Client: This site mixes exposed hydrophobic side chains with histidines and charged groups. How does a nanobody cover the greasy parts while satisfying the polar ones? The target is an inhibitor I9 domain-containing protein from unclassified Caldilineaceae.

Target: MSNEGHKKIPLALQRRIEGAPGETVYLLLHVSETGPAQIAAIERAGYVVRHETSIIPCYAVSGPARGLQALAEEAWLDRVEEDGTVQTMKQ

Starting nanobody: QVQLQESGGGLVQAGGSLRLSCVASGRSIRSDLNVWFRQAPGKERKFVAAILAESLYYAESVKGRFTISRDNAKNTVHLQMNSLKPEDTAVYYCHSLNLWLSEEYWGKGTQVTVSS

Predicted starting complex, target first:
């Protein structure tokens, strides 16, 4: 993953990619543009698009942590964060 | 189930300021997409501002004048409105959307009236 890709991803998620690349993560993807090309790239990275909203340019997705390695290189991906709602509900 | 209650609306002269609050109960809204909408009489409800985690979004008509924020300890979302204009006159609605639970809730609204 490039230096620019690392800047988009919190350190905790970077560690998860390295230590548990197959673990399912629940993410909010903040993007500069939305559309079929973005959805296709997200799905190719192994993610399911759970939700998108017309209110803000953001995708809620789930899938393997390693998928961020490819997505982090996409020019339209601005920032990734883990969805706190899923983290709060998990045991 | 979440209940949202807005406060802070009122009558103010153009150029003035108001601060709206939206207090949530029932569960934490810190991970929700929290939005302010407004609706002028006879018009569609329009997006004003949103906060999701660390990200802030504003309608172009309010950028530089309005600031959205969230106080997680009080489970409250705020809208600071400065340099108010008559065209800001509307009922302001608090909205909370959890993207994973597909749950959304609306407040009853608070009236903001800006006189010239």
């Amino acid at each position: 993953m490039s230096n620019e890709g690392h800047k988009k991803i919190p350190l905790a998620l970077q560690r998860r990619i390295e230590g548990a690349p197959g673990e399912t993560v629940y993410l909010l993807l903040h993007v500069s543009e939305t559309g079929p090309a973005q959805i296709a790239a997200i799905e190719r990275a192994g993610y399911v698009v759970r939700h998108e909203t017309s209110i803000i340019p953001c995708y809620a997705v789930s899938g393997p942590a390693r998928g961020l390695q490819a997505l982090a290189e996409e020019a339209w991906l601005d920032r990734v964060e883990e969805d706190g709602t899923v983290q709060t509900m998990k045991q | 189930q979440v209940q949202l209650q807005e406060s802070g609306g009122g009558l103010v002269q153009a150029g003035g300021s108001l601060r709206l609050s939206c207090v949530a109960s029932g569960r934490s809204i810190r991970s929700d997409l929290n939005v302010w909408f407004r609706q002028a009489p006879g018009k569609e409800r329009k997006f004003v501002a949103a906060i999701l985690a660390e990200s802030l979004y504003y309608a172009e008509s309010v950028k530089g004048r309005f600031t959205i924020s969230r106080d997680n300890a009080k489970n409250t979302v705020h809208l600071q409105m400065n340099s108010l204009k008559p065209e800001d006159t509307a009922v302001y609605y608090c909205h909370s959307l959890n993207l994973w639970l597909s749950e959304e809730y609306w407040g009853k609204g608070t009236q903001v009236t800006v006189s010239s």

Consultant: All structures and binding effects here are inferred by computation, not observed. Numbering is sequential along each chain, not an antibody scheme.

The binder's Leu33, Val35, Phe37 and Phe47 gather around target Ile55. In CDR3, Trp100 lies against target Tyr26, Arg50, Ala60 and Val86, and hydrogen-bonds to Asp83.

Client: What does L33V/L52I/S55R/L99E do?

Consultant: Predicted binding is greatly reduced, with no reliable pose. The original leucines cover target Ile55, Leu28 and Ala60, among others, and Ser55 hydrogen-bonds to target Arg79. Arginine could repel that partner, but no change is isolated.

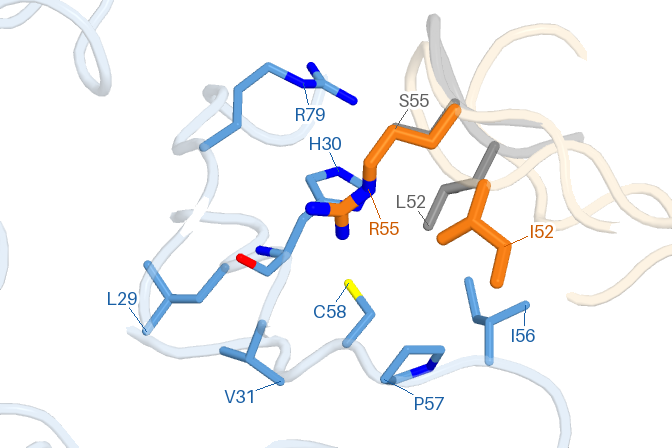
L52I and S55R, laid onto the earlier pose near target His30, Ile56 and Arg79, with old side chains gray, new ones orange and target residues blue. Throughout, dashed lines are the polar contacts of just the one model drawn; only those that persist from model to model count as bonds in the text.

Client: And V35L/L52Q/Y57P/L99F?

Consultant: It scores below the start, and its placement is uncertain. Proline cannot reproduce Tyr57's hydrogen bond to target His30, and glutamine puts a polar group where Leu52 meets target Leu28. Either might contribute.

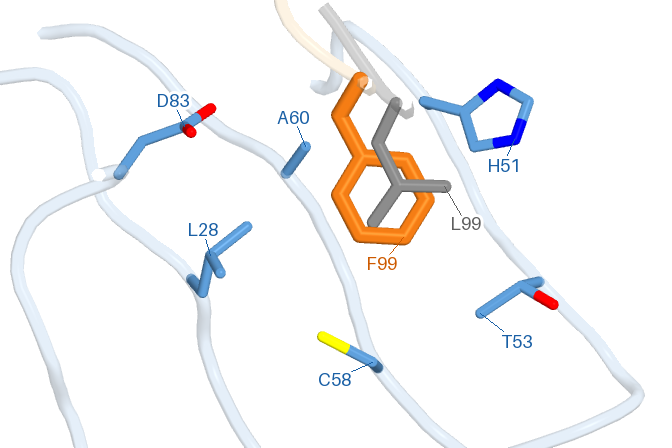
L99F near target His51, Thr53 and Ala60.

Client: What about L33Y alone?

Consultant: A predicted loss, again without a dependable pose. Leu33, in CDR1, rests on target Ile55 and Ile56, where a rigid ring with a hydroxyl may fit poorly.

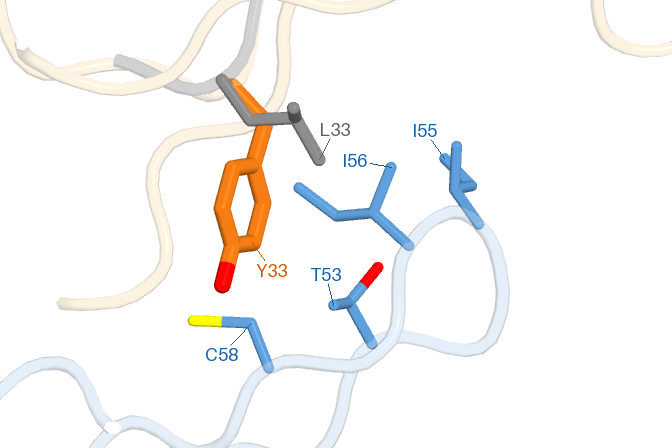
L33Y near target Ile55 and Ile56.

Client: R30E?

Consultant: Predicted binding is essentially unchanged, so the start remains the running best. Neither side chain makes steady target contact from this CDR1 position, which probably explains why the charge reversal is tolerated.

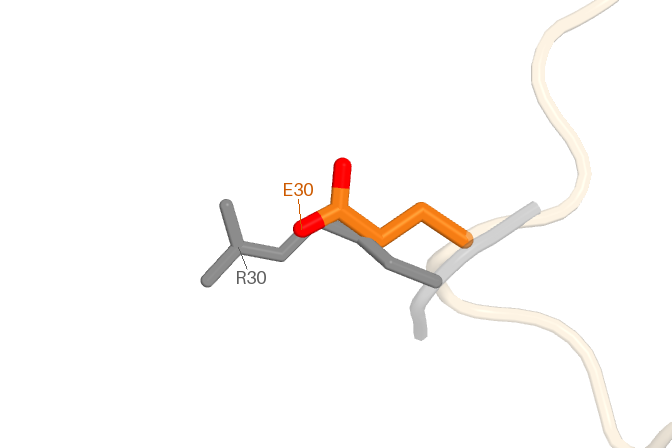
R30E, with no target residue close enough to draw.

Client: How does S31Q/L33T/L52I/W100R fare?

Consultant: It scores far below the start and yields no trustworthy complex. Losing Trp100's broad aromatic surface is a plausible cause, though Ser31's hydrogen bond to the backbone of target Thr85 is also at stake, as are both leucines' contacts.

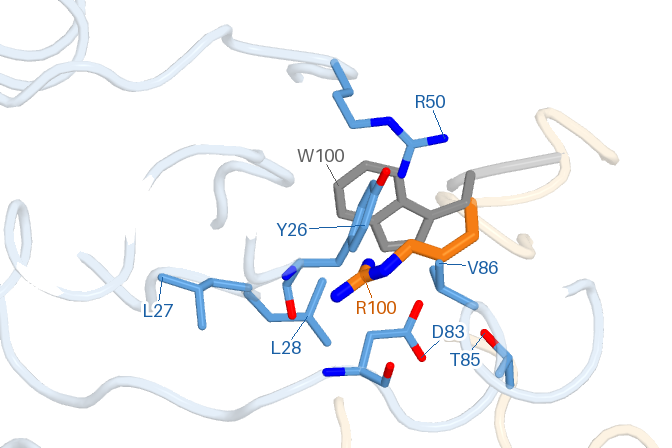
W100R near target Tyr26, Arg50, Asp83 and Val86.

Client: And L97F?

Consultant: It scores level with the start and is not kept. At this CDR3 position, leucine grazes target Thr53 and phenylalanine grazes His51, so the extra bulk seems to find little to cover.

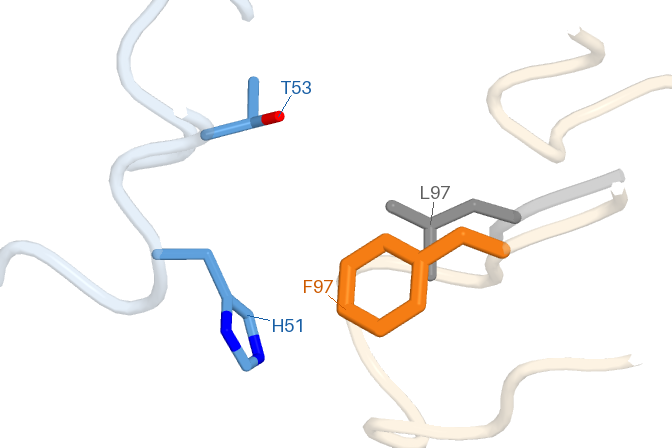
L97F near target His51 and Thr53.

Client: What about S31H/L33H/S55E/S102Y?

Consultant: A large predicted loss, with no pose to interpret. The histidines replace a small hydrogen-bonding residue by target Thr85 and a hydrophobic one by Ile55, but their effects cannot be separated from the rest.

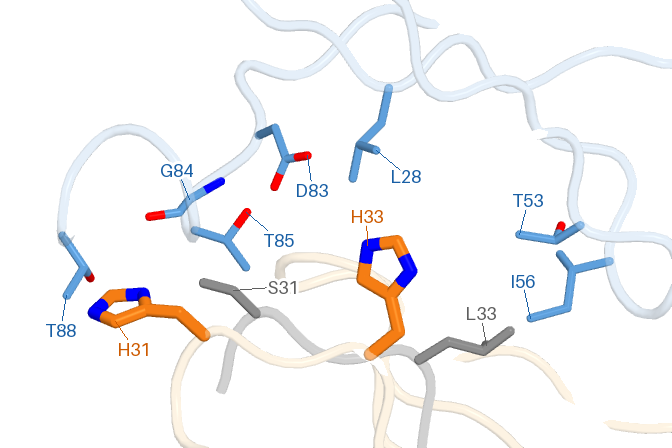
S31H and L33H near target Ile56, Asp83 and Thr85.

Client: L99V?

Consultant: Predicted binding is improved, making this the running best. Valine keeps leucine's packing against target His51 and Ala60, but loses Thr53 and the backbone hydrogen bond to His51. The binder's Leu97 now touches His51. A compact, branched residue may seat the loop better, though the contacts alone don't explain the gain.

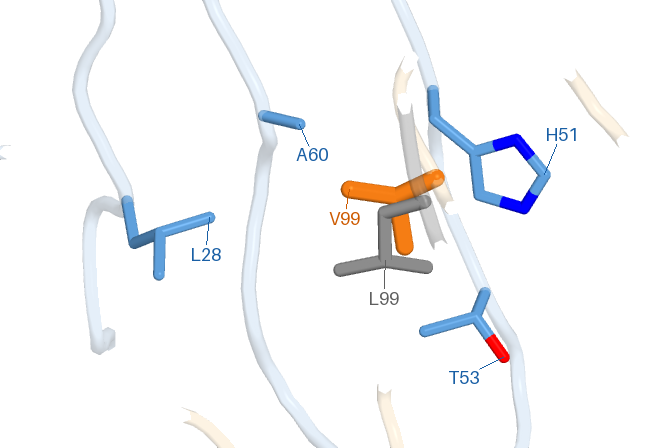
L99V near target His51, Thr53 and Ala60.

Client: From there, A53T/V99A?

Consultant: It scores below the running best. In CDR2, the new Thr53 hydrogen-bonds to target Glu81, which alanine only brushed. Ala99, however, no longer reaches target Ala60, and that lost packing may outweigh the bond.

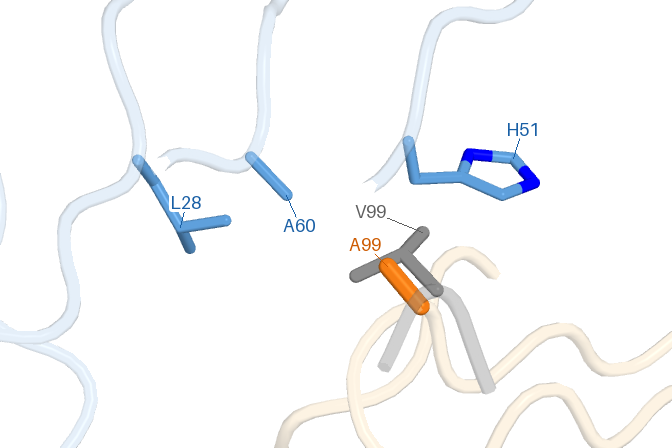
V99A near target His51 and Ala60.

Client: What does S55N do?

Consultant: Predicted binding is reduced. On the running best, Ser55 hydrogen-bonds to target His30, Arg79 and Glu81. Asparagine retains the charged partners but merely rests against His30, suggesting that the small hydroxyl fits better in this setting.

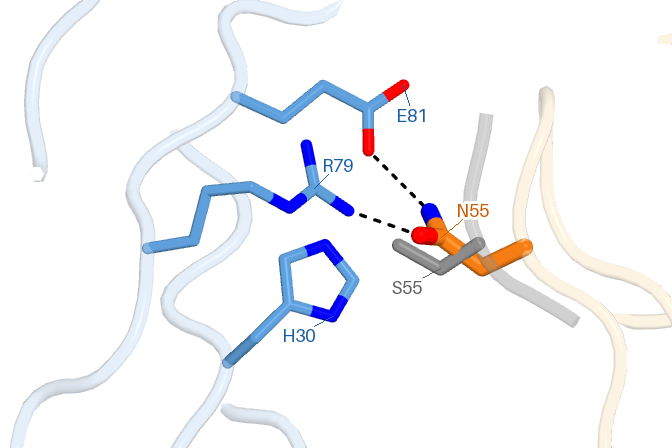
S55N near target His30, Arg79 and Glu81.

Client: And V35W/L52Y/A53S/E54K?

Consultant: A predicted loss. Trp35 adds contact with target Ile56, Tyr52 trades Ile56 for Cys58, Ser53 bonds to Glu81, and position 54 keeps its backbone bond there. Meanwhile the binder's Leu33 loses target Ile55, so the rings may be displacing existing packing.

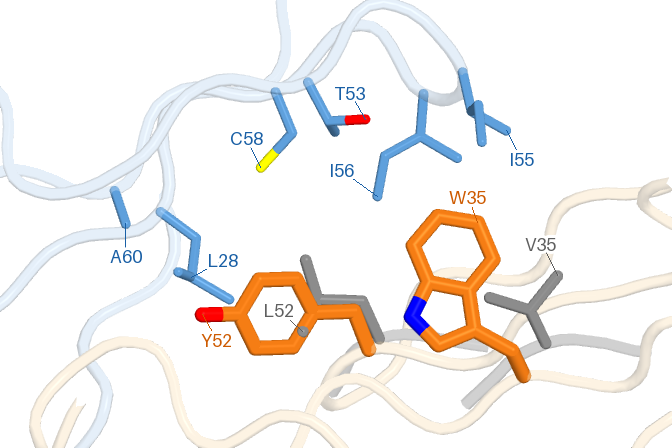
L52Y and V35W near target Leu28, Ile55, Ile56 and Cys58.

Client: How about A53M/V99S?

Consultant: It scores far below the running best, without a credible pose. Serine removes hydrophobic bulk that Val99 sets against target His51 and Ala60, although methionine could also be responsible.

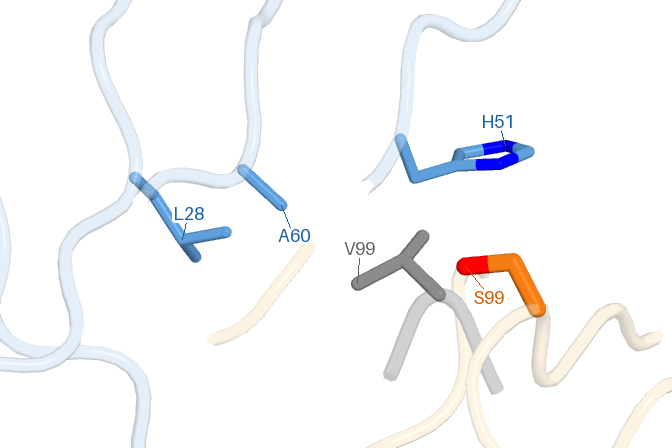
V99S near target His51 and Ala60.

Client: R30E/A53K?

Consultant: A predicted gain, and both changes carry forward. Lys53 reaches where alanine could not, lying along target Leu28 and forming a salt bridge with Asp83. The binder's Ser102 and Val99 backbone also gain hydrogen bonds to target His51. Position 30 still only skims target Thr85, and R30E alone was neutral earlier, so lysine is the likelier cause.

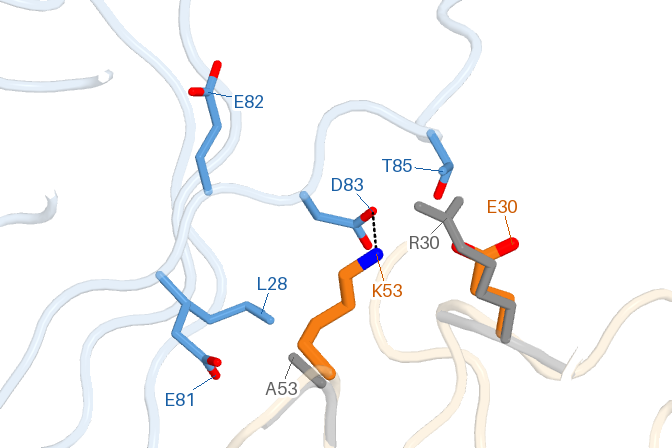
A53K and R30E, with target Leu28, Glu81, Asp83 and Thr85.

Client: What about Y57L/S102D?

Consultant: Predicted binding is reduced. Leu57 touches target Ile55 but gives up tyrosine's packing on His30, Ile56 and Pro57, along with its hydrogen bond to His30. Asp102 loses serine's bond to target His51. Either loss could matter.

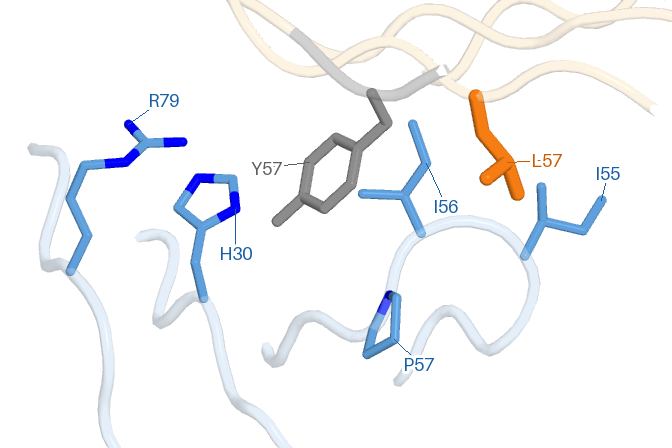
Y57L near target His30, Ile55, Ile56 and Pro57.

Client: And D32S/E54R/S55N/L97E?

Consultant: Predicted binding is improved, and this becomes the running best. Where Leu97 had only glancing contact, glutamate hydrogen-bonds to target His51 and Ser54, including the latter's backbone. Arg54 removes a negative charge beside target Glu81, though it loses the backbone bond there. Position 32 makes no steady contact either way, and Asn55 again lacks the bond to target His30.

Since S55N alone was unfavorable, the new bonds and relieved repulsion are plausible explanations, but neither is isolated.

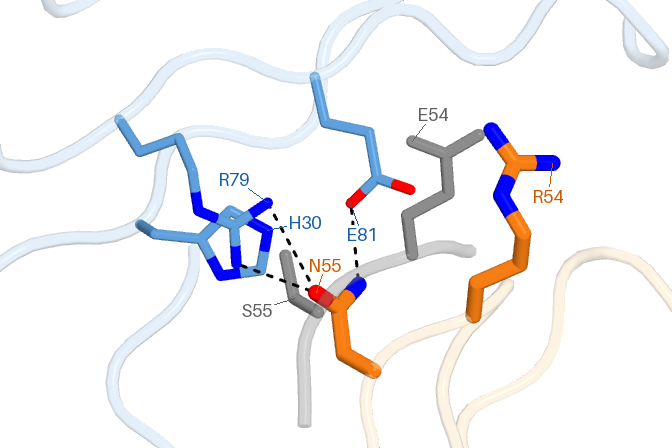
S55N and E54R near target His30, Arg79 and Glu81.

Client: What does S31L/R54S/E97N/W100Y do?

Consultant: It scores far below the running best. Tyr100 keeps much of tryptophan's packing and even adds hydrogen bonds to the target backbone. But Asn97 loses glutamate's bonds to target His51 and Ser54, Leu31 loses serine's bond to Asp83, and Ser54 on the binder has no steady contact. The binder's Lys53 also switches its salt bridge from target Asp83 to Glu81. The polar network seems disrupted in several places.

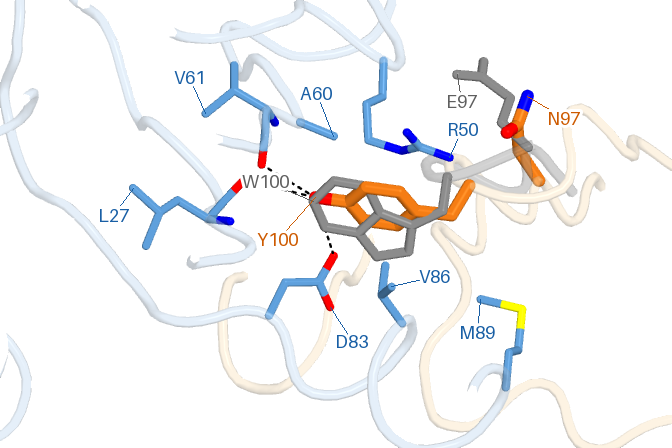
W100Y and E97N, with target Leu27, Arg50, Val61 and Asp83.

Client: And S31E/L52H/K53D/H95D?

Consultant: Predicted binding is sharply reduced, and no reliable pose emerges. Ser31 and Lys53 both engage target Asp83, so acids there would probably be repelled. The design also replaces Leu52, which covers target Leu28 and Ile56, and His95, at the fringe near target Ser54.

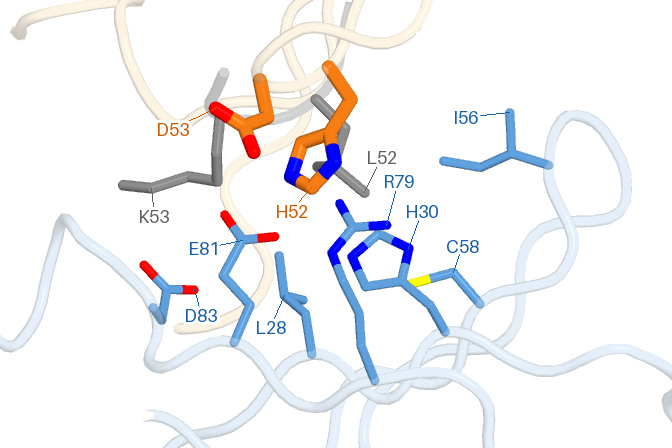
K53D and L52H near target Leu28, Ile56, Glu81 and Asp83.

Client: Which design is best overall?

Consultant: The one carrying R30E/D32S/A53K/E54R/S55N/L97E/L99V. It scores far above the start, with a confidently modelled interface.

Its sequence: QVQLQESGGGLVQAGGSLRLSCVASGRSIESSLNVWFRQAPGKERKFVAAILKRNLYYAESVKGRFTISRDNAKNTVHLQMNSLKPEDTAVYYCHSENVWLSEEYWGKGTQVTVSS

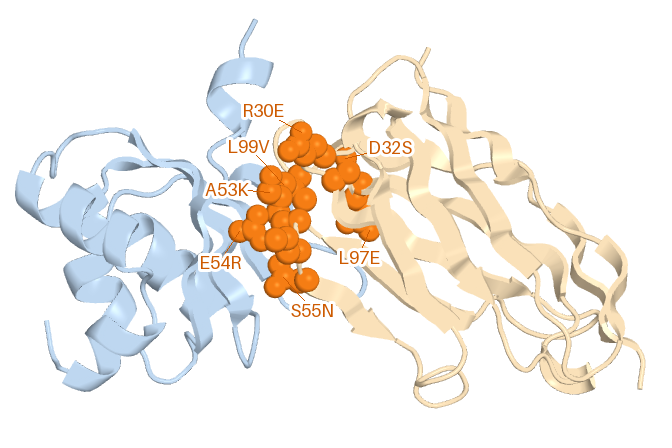
The whole final complex, with the target pale blue, the binder pale orange and side chains that differ from the start as orange spheres.

Client: So what does this target want from a binder?

Consultant: The predictions favor hydrophobic cover for target Leu28, Ile55 and Ile56, supplied by Leu33, Phe37, Phe47, Leu52 and Tyr57. They favor compact Val99 against target His51 and Ala60, with Trp100 spanning the surface from Tyr26 to Val86.

Around that core, they favor matched polar groups: Lys53 and Ser31 at target Asp83, Glu97 and Ser102 at His51, and a small hydrogen-bonding residue at binder position 55 for Arg79 and Glu81.

They disfavor tyrosine at binder position 33. Less certainly, because these changes came in groups, they argue against rings at 35 and 52, alanine or serine at 99, and acids facing target Glu81 and Asp83.